# Side-chain swaps in a minibinder for a histidine phosphotransferase

The surface this binder covers is mostly helical: a long strip of hydrophobic side chains, with methionines toward one end and arginines toward the other. It belongs to a histidine phosphotransferase family protein from an unclassified Cognatishimia. The binder, 77 residues long, lays two helices along it.

Target sequence: MSKPNFSELIASRICHDLISPVGAISNGMELLAMSGQSSPELALISDSAEAASARVRLFRLAFGRAGDGQSVSAHEMRALCAELSDARLQHEWQVAEAVPRAEAKAACLAALCCERALARGGLIRSQRGEDGRWHIAAEGPQLRSDPALWTALEQGETPCEVAADTVNFALLPEWLARQGRQLVTRIEDSRITLSF

Starting binder: SKKEKKPMILKLFLKIMQKIKKELEKFPDDDDDDDDDDDEEDKEEEELNKEIVKIVVKAFTRLVASRLKQLEEKLDQ

Predicted complex (target, then binder):
């Protein structure tokens, strides 16, 4: 039918993913008003604000412009991954060198795809070999790999139905093609790997 | 009491939301001063980023207003 409006889908994804941390901040404010200043309420507010900011930074890297000549430092990426991580889902950046902004965009899009497979939590690990190839791995006890999404991704195609929460599955292969990279997926019982 | 704390709590909530809004508004801005192109692909990406920011900021503002109203009502109980 008609071509999806990716700008609207991306915006909807960003707004949807901010509903939870904004709600947590609001709930923490209510609790603070009831009990006065205390460490649990202030921690909830602080943690939720940090989570919201980390999500925004992830979205800028994944969905924003990636011009030539820009780099992202390993320090920045490790800080982002630490702030994205919680008891349920861990992000690990195992790249020691600064990387081109265009490659960081691809890695962040791949990490978003991996997050979808780890609804019950797990670990997302990002690695870049000396040959410049990337390996983004999702590991967890209850992986979900929606066949419609992952088959389309493996074939370098846009999924038949793209929504805000799956827009990254359409964007990743398009971006990789523009970068001259080929996506290879490997799906196992407790591990999914995206290589490019 | 909730009544004595209400103005401070609402103000603090709005300050935190303003910080998040500023981060959302950074999508079109490049921190580098490089004049890096005039080609058609880069112009299309700039327009996409500007469209995203417009939609996101509008929707985020509505979300904050809704949560502020809910918080204000809870504090009035």
């Amino acid at each position: 039918m008609s071509k999806p409006n990716f700008s609207e889908l991306i915006a909807s994804r960003i707004c949807h993913d901010l509903i939870s941390p904004v709600g947590a901040i609001s709930n923490g404010m209510e609790l603070l008003a009831m009990s006065g200043q205390s460490s649990p309420e202030l921690a909830l507010i602080s943690d939720s604000a940090e989570a919201a900011s980390a999500r925004v930074r992830l979205f800028r890297l994944a969905f924003g412009r990636a011009g030539d000549g820009q780099s992202v430092s390993a320090h920045e990426m490790r800080a982002l991954c630490a702030e994205l991580s919680d008891a349920r889902l861990q992000h690990e950046w195992q790249v020691a060198e600064a990387v081109p902004r265009a490659e960081a965009k691809a890695a962040c899009l791949a990490a978003l795809c991996c997050e979808r497979a780890l609804a019950r939590g797990g670990l997302i690990r990002s690695q870049r070999g000396e040959d410049g190839r990337w390996h983004i791995a999702a590991e967890g006890p209850q992986l979900r790999s929606d066949p419609a999404l992952w088959t389309a991704l493996e074939q370098g195609e846009t999924p038949c139905e793209v929504a805000a929460d799956t827009v990254n599955f359409a964007l990743l292969p398009e971006w990789l093609a523009r970068q001259g990279r080929q996506l290879v997926t490997r799906i196992e019982d407790s591990r999914i790997t995206l290589s490019f | 009491s909730k009544k004595e704390k209400k103005p401070m709590i609402l103000k603090l909530f709005l300050k935190i939301m303003q910080k998040i809004k500023k981060e959302l508004e950074k999508f079109p801005d490049d921190d580098d001063d490089d004049d890096d192109d005039d080609d058609e692909e880069d112009k299309e990406e700039e327009e996409l980023n500007k469209e995203i920011v417009k939609i996101v900021v509008k929707a985020f503002t509505r979300l904050v207003a809704s949560r502020l109203k809910q918080l204000e009502e809870k504090l009035d109980q």

Every structure here is a model, and every verdict on binding comes from a computed assessment of the interface rather than a measurement.

The binder's first helix runs from target Ala33, past Met29 and Ile25, to Arg60. Its second returns from target Ser7, past Cys15, to Glu30. Each mutant is made from the running best, initially the starting binder, and compared with it.

## Mutant 1: I16V, K26A, E45D

This mutant is predicted to bind better. Binder Val16 keeps the contact with target Ile25, while K26A removes a positive charge beside target Arg60. Binder position 45 leaves target Arg65 for a salt bridge with target Arg178, which binder Glu41 also engages.

The new charge pairing may outweigh a lost salt bridge to target Arg65 and a lost hydrogen bond to target Ser7, though no swap is tested alone. All three are carried forward.

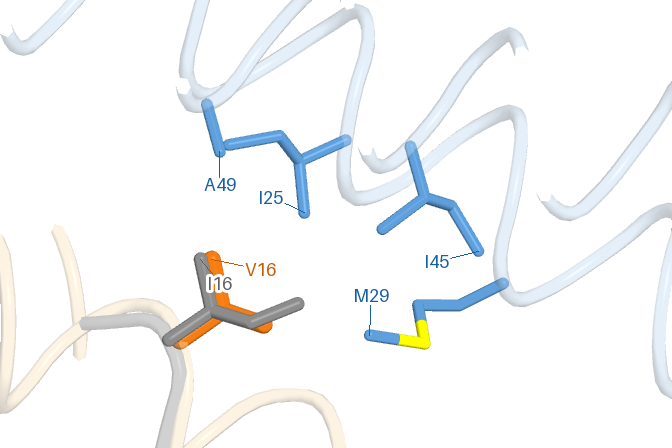
I16V beside target Ile25, Met29 and Ile45, with the old side chain gray, the new one orange and target residues blue. Only one of the repeated predictions is pictured each time, with dashes for its possible hydrogen bonds; the text follows the consensus of the predictions, so the two can differ.

## Mutant 2: L12A, F13K, R67K

These swaps are predicted to be severely damaging. In the running best, binder Leu12 and Phe13 both cover target Met29, and Phe13 also meets target Ile25 and Ser26. Binder Arg67 only grazes the surface.

The mutant cannot be placed reliably, so its new contacts are unknown. Shrinking one hydrophobic side chain and putting a charge next to it plausibly spoils this patch.

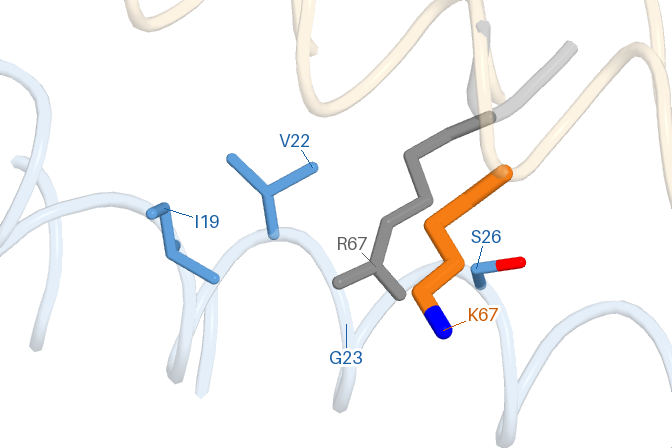
R67K, overlaid on the earlier pose, near target Ile19, Val22 and Ser26.

## Mutant 3: I20E, L48G, R67K

The mutant comes out far behind in the prediction, with no dependable binding geometry. I20E puts a carboxylate where isoleucine rests against target Ala52, probably at a cost in lost hydration. L48G removes the side chain touching target Ser7, and glycine may also loosen the helix.

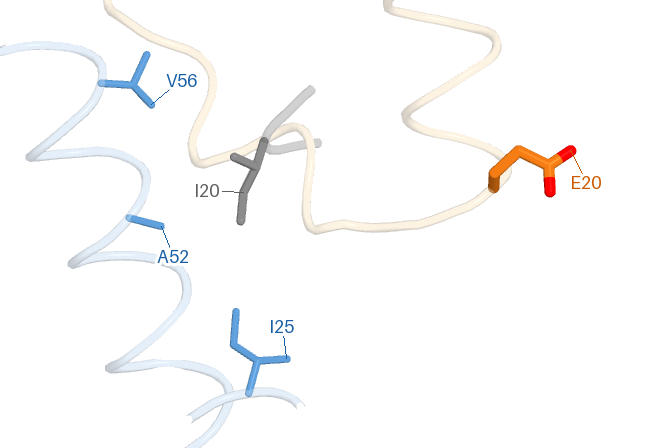
I20E, overlaid on the earlier pose, with target Ile25, Ala52 and Val56.

## Mutant 4: V16Y, D45Y, V56H

Together these are predicted to diminish binding sharply. Binder Val16 sits against target Ile25, and binder Val56 against target Ala11, Ile14 and Cys15. Rings may be too bulky for those sites, and tyrosine cannot keep the salt bridge to target Arg178. The modelled complex is too uncertain to confirm either idea.

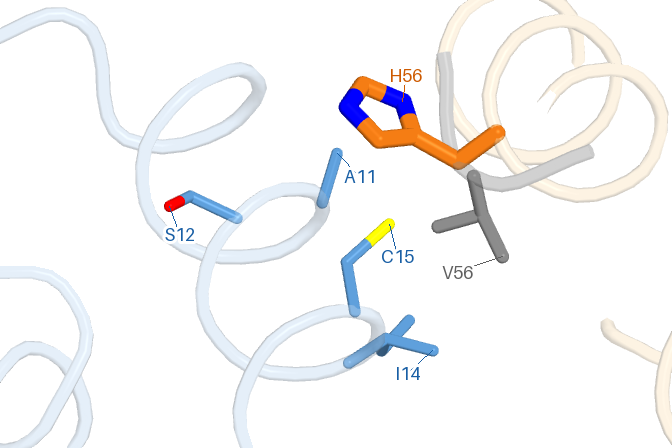
V56H beside target Ala11, Ile14 and Cys15.

## Mutant 5: A26I, D45Q, L71Q

This combination is predicted to bind far worse, and its placement is unresolved. D45Q removes a charge paired with target Arg178, while L71Q puts an amide where leucine lies on target Met29 and Glu30. Either could matter, as could added bulk at binder position 26, which only brushes target Arg60.

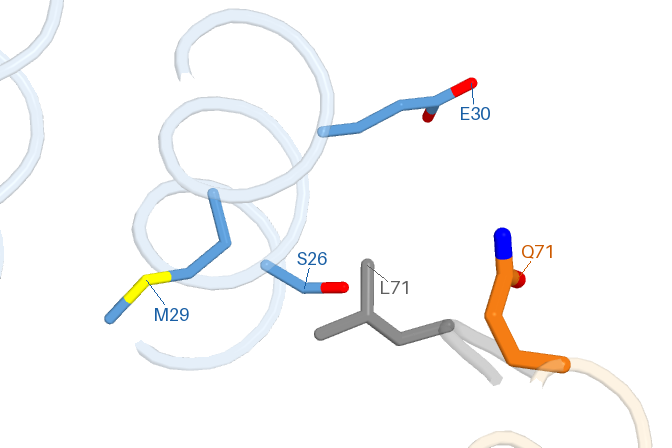
L71Q, overlaid on the earlier pose, near target Ser26, Met29 and Glu30.

## Mutant 6: F13Q, M17L, E23K

The prediction puts this mutant far behind, without a convincing complex. Binder Phe13 and Met17 share target Ile25, so two swaps disturb one hydrophobic patch. E23K replaces the hydrogen-bond partner of target Ser53 and brings positive charge toward the target's arginines, which may add repulsion.

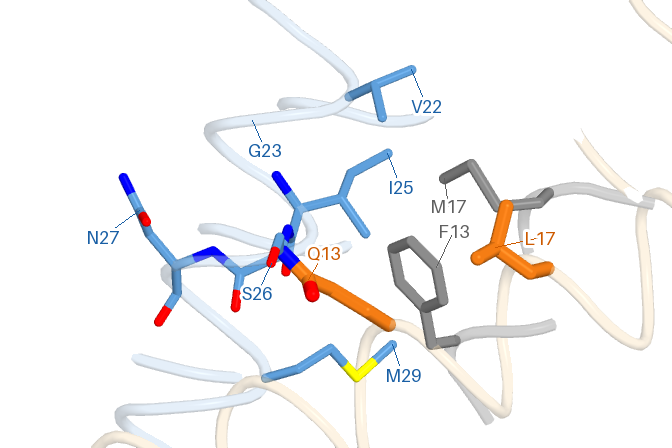
F13Q and M17L, overlaid on the earlier pose, with target Val22, Ile25, Ser26 and Met29.

## Mutant 7: M8E, V16F, F27A

The set is predicted to be highly damaging, and no trustworthy arrangement emerges. Binder Phe27 reaches target Ile14, Phe59 and Arg60, a span alanine is unlikely to fill. V16F may cause the opposite problem, crowding target Ile25. Binder Met8 has no consistent contact to lose.

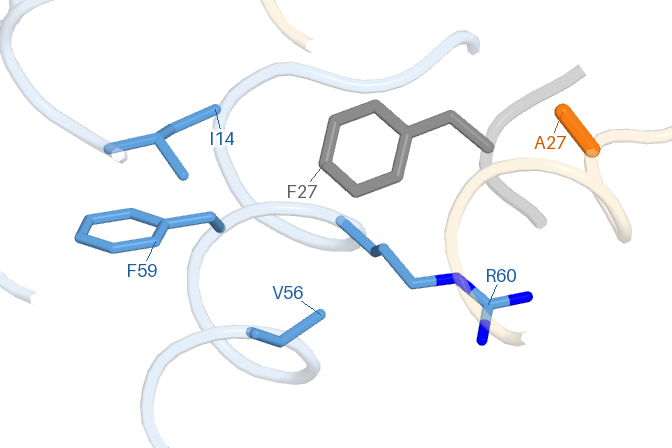
F27A, overlaid on the earlier pose, among target Ile14, Val56, Phe59 and Arg60.

## Mutant 8: F13T, D34P, I52S

Much worse binding is predicted here, with the binder's position left in doubt. Small hydroxyl-bearing residues replace the ring over target Ile25 and Met29 and the isoleucine against target Ser7 and Ile10. Both helices probably lose hydrophobic contact. D34P falls in a binder loop with no regular target partner.

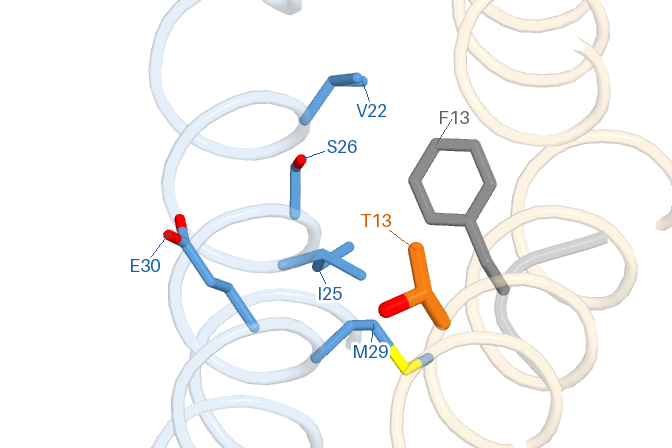
F13T, overlaid on the earlier pose, beside target Ile25, Ser26 and Met29.

## Mutant 9: I9S, L24V, L48Y

These swaps are predicted to diminish binding greatly. Binder Ile9 covers target Met29, Leu32 and Ala33, and binder Leu24 spans target Leu18 and Val56. Shorter side chains may leave gaps at both sites, while L48Y adds a ring by target Ser7. No reliable model shows the new contacts.

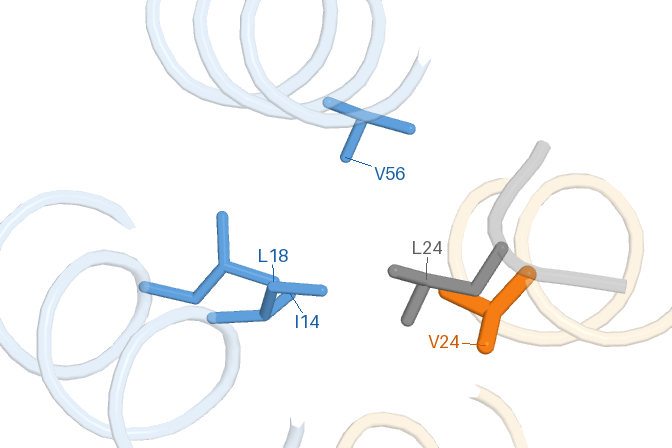
L24V, overlaid on the earlier pose, with target Ile14, Leu18 and Val56.

## Mutant 10: L24V, I52P, I55V

This mutant falls far behind in the prediction and finds no settled position. Proline lacks a backbone NH and may distort the second helix where it meets target Ser7 and Ile10. The valines also shorten the binder's reach toward target Leu18 and Ala11.

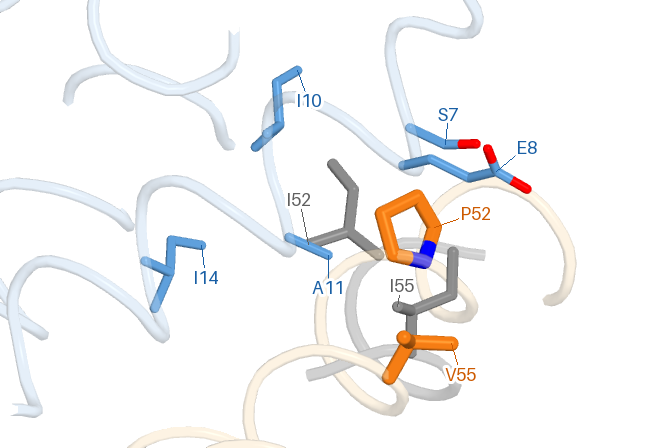
I52P and I55V, overlaid on the earlier pose, near target Ser7, Glu8, Ile10 and Ala11.

## Mutant 11: I9M, E23Q, I52T

The trio is predicted to bind much worse. I9M offers a more flexible chain to target Met29 and Leu32, E23Q removes a charge by target Ser53, and I52T brings a hydroxyl toward target Ile10. Modest losses may add up, but without a credible complex the cause stays open.

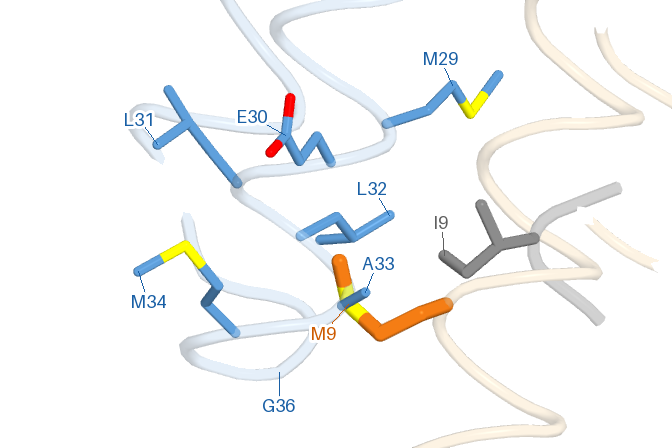
I9M, overlaid on the earlier pose, beside target Met29, Leu32 and Ala33.

## Mutant 12: M8A, A26K, A59Q

These swaps are predicted to boost binding. Binder Gln59 touches target Cys15 as alanine does, the restored Lys26 only skims target Arg60, and position 8 still has no steady partner. Elsewhere, binder Ile55 gains target Ser7, binder Arg67 gains target Val22, and binder Glu23 lets go of target Ser53.

These contacts do not clearly explain the gain, and lysine's return cautions against crediting K26A in mutant 1. This becomes the running best.

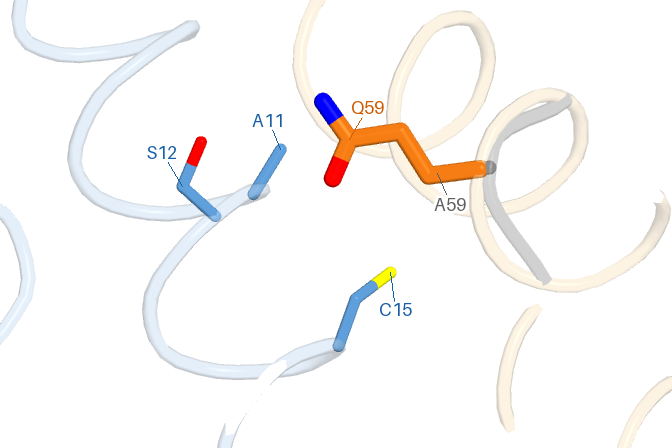
A59Q beside target Ala11, Ser12 and Cys15.

## Mutant 13: K19P, P28L, E46K

The mutant comes out ahead in the prediction. Binder positions 19 and 28 make no lasting target contact before or after. Binder Lys46 stays against target Arg65, now with a like charge that would ordinarily be unfavorable.

Meanwhile, binder Val16 adds contacts with target Met29 and Ile45. Moving a proline within the first helix may reseat it, although the swaps cannot be judged separately. All three join the running best.

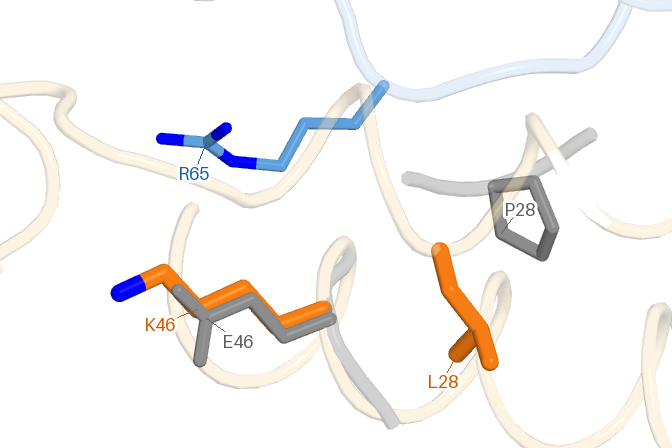
E46K and P28L, shown with target Arg65.

## Mutant 14: L12I, E23D, I52F

This set is predicted to be strongly damaging. In the running best, binder Glu23 now lies along target Val56 and Arg57 and forms a salt bridge with target Arg60. Aspartate keeps only the Val56 contact, perhaps because it is one carbon shorter.

Binder Ile12 and Phe52 retain their predecessors' partners, but binder Val16, Lys26 and Phe27 lose target Met29, Arg60 and Phe63, respectively. The first helix appears to sit less snugly.

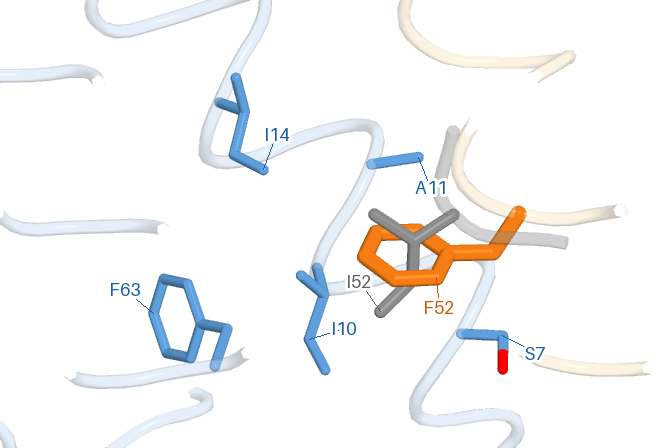
I52F among target Ser7, Ile10, Ile14 and Phe63.

## Mutant 15: E23Y, F27Y, I52W

Far worse binding is predicted for this mutant. Binder Tyr23 loses the salt bridge to target Arg60. Binder Tyr27 gives up target Ile14, Phe63 and Gly64 and rests on target Val56 and Arg60. Binder Trp52 now reaches that same Ile14 and Phe63, suggesting that it competes with position 27 for one pocket.

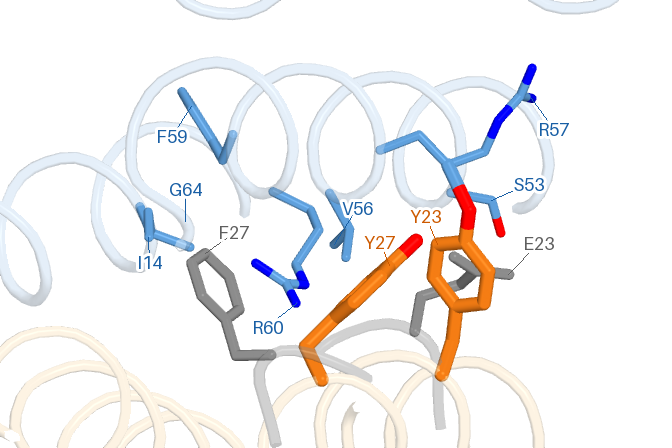
F27Y and E23Y with target Ile14, Ser53, Val56 and Arg60.

## Mutant 16: E41Q, F60Y, K69D

These swaps are predicted to be tolerated, leaving binding about level. Binder Gln41 still touches target Arg178 without the salt bridge, and binder Tyr60 keeps a ring on target Leu18. Binder position 69 remains without a steady partner, while binder Leu48 gains target Phe6. The effects may be small or may cancel, and the running best is unchanged.

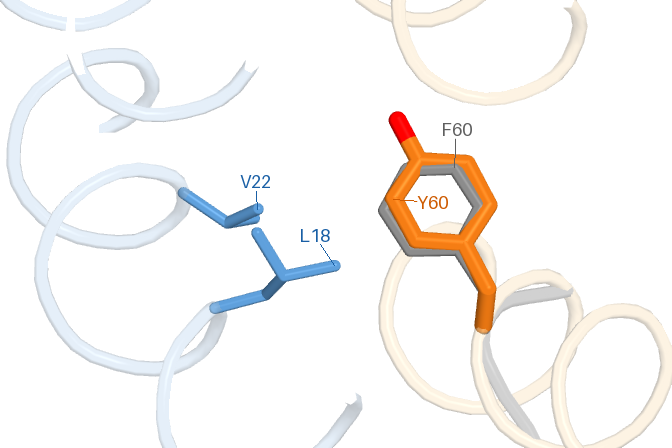
F60Y beside target Leu18 and Val22.

## The resulting design

Mutant 13 is the best overall and is predicted to bind far better than the start. It carries M8A, I16V, K19P, P28L, E45D, E46K and A59Q, with position 26 back to lysine.

Final binder: SKKEKKPAILKLFLKVMQPIKKELEKFLDDDDDDDDDDDEEDKEDKELNKEIVKIVVKQFTRLVASRLKQLEEKLDQ

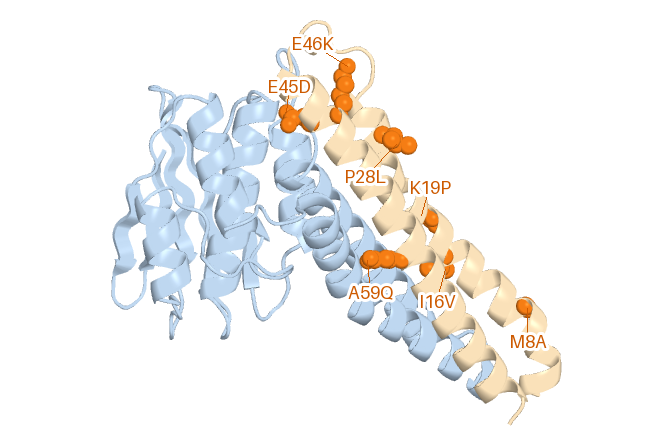
The final complex, with the target pale blue, the binder pale orange and side chains that differ from the start as orange spheres.

## What this target wants

The predictions favor a continuous hydrophobic face. Binder Ile9, Leu12, Phe13 and a compact Val16 surround target Met29, while binder Met17, Ile20 and Leu24 extend the strip to Phe27, which meets target Ile14 and Phe63. On the second helix, binder Ile52, Ile55, Val56, Leu63 and Leu71 supply aliphatic contacts, and position 60 appears to accept phenylalanine or tyrosine.

Near the target's arginines, the predictions favor acids that can reach them: binder Glu23 for target Arg60 and binder Asp45 for target Arg178. The charge at binder position 41 seems less important, and lysine is accommodated at 26 and 46.

They disfavor polar residues at binder position 13, rings at 16, and every replacement tried for Glu23, Phe27 or Ile52. Because the swaps always come in groups, these preferences are inferred from recurring patterns.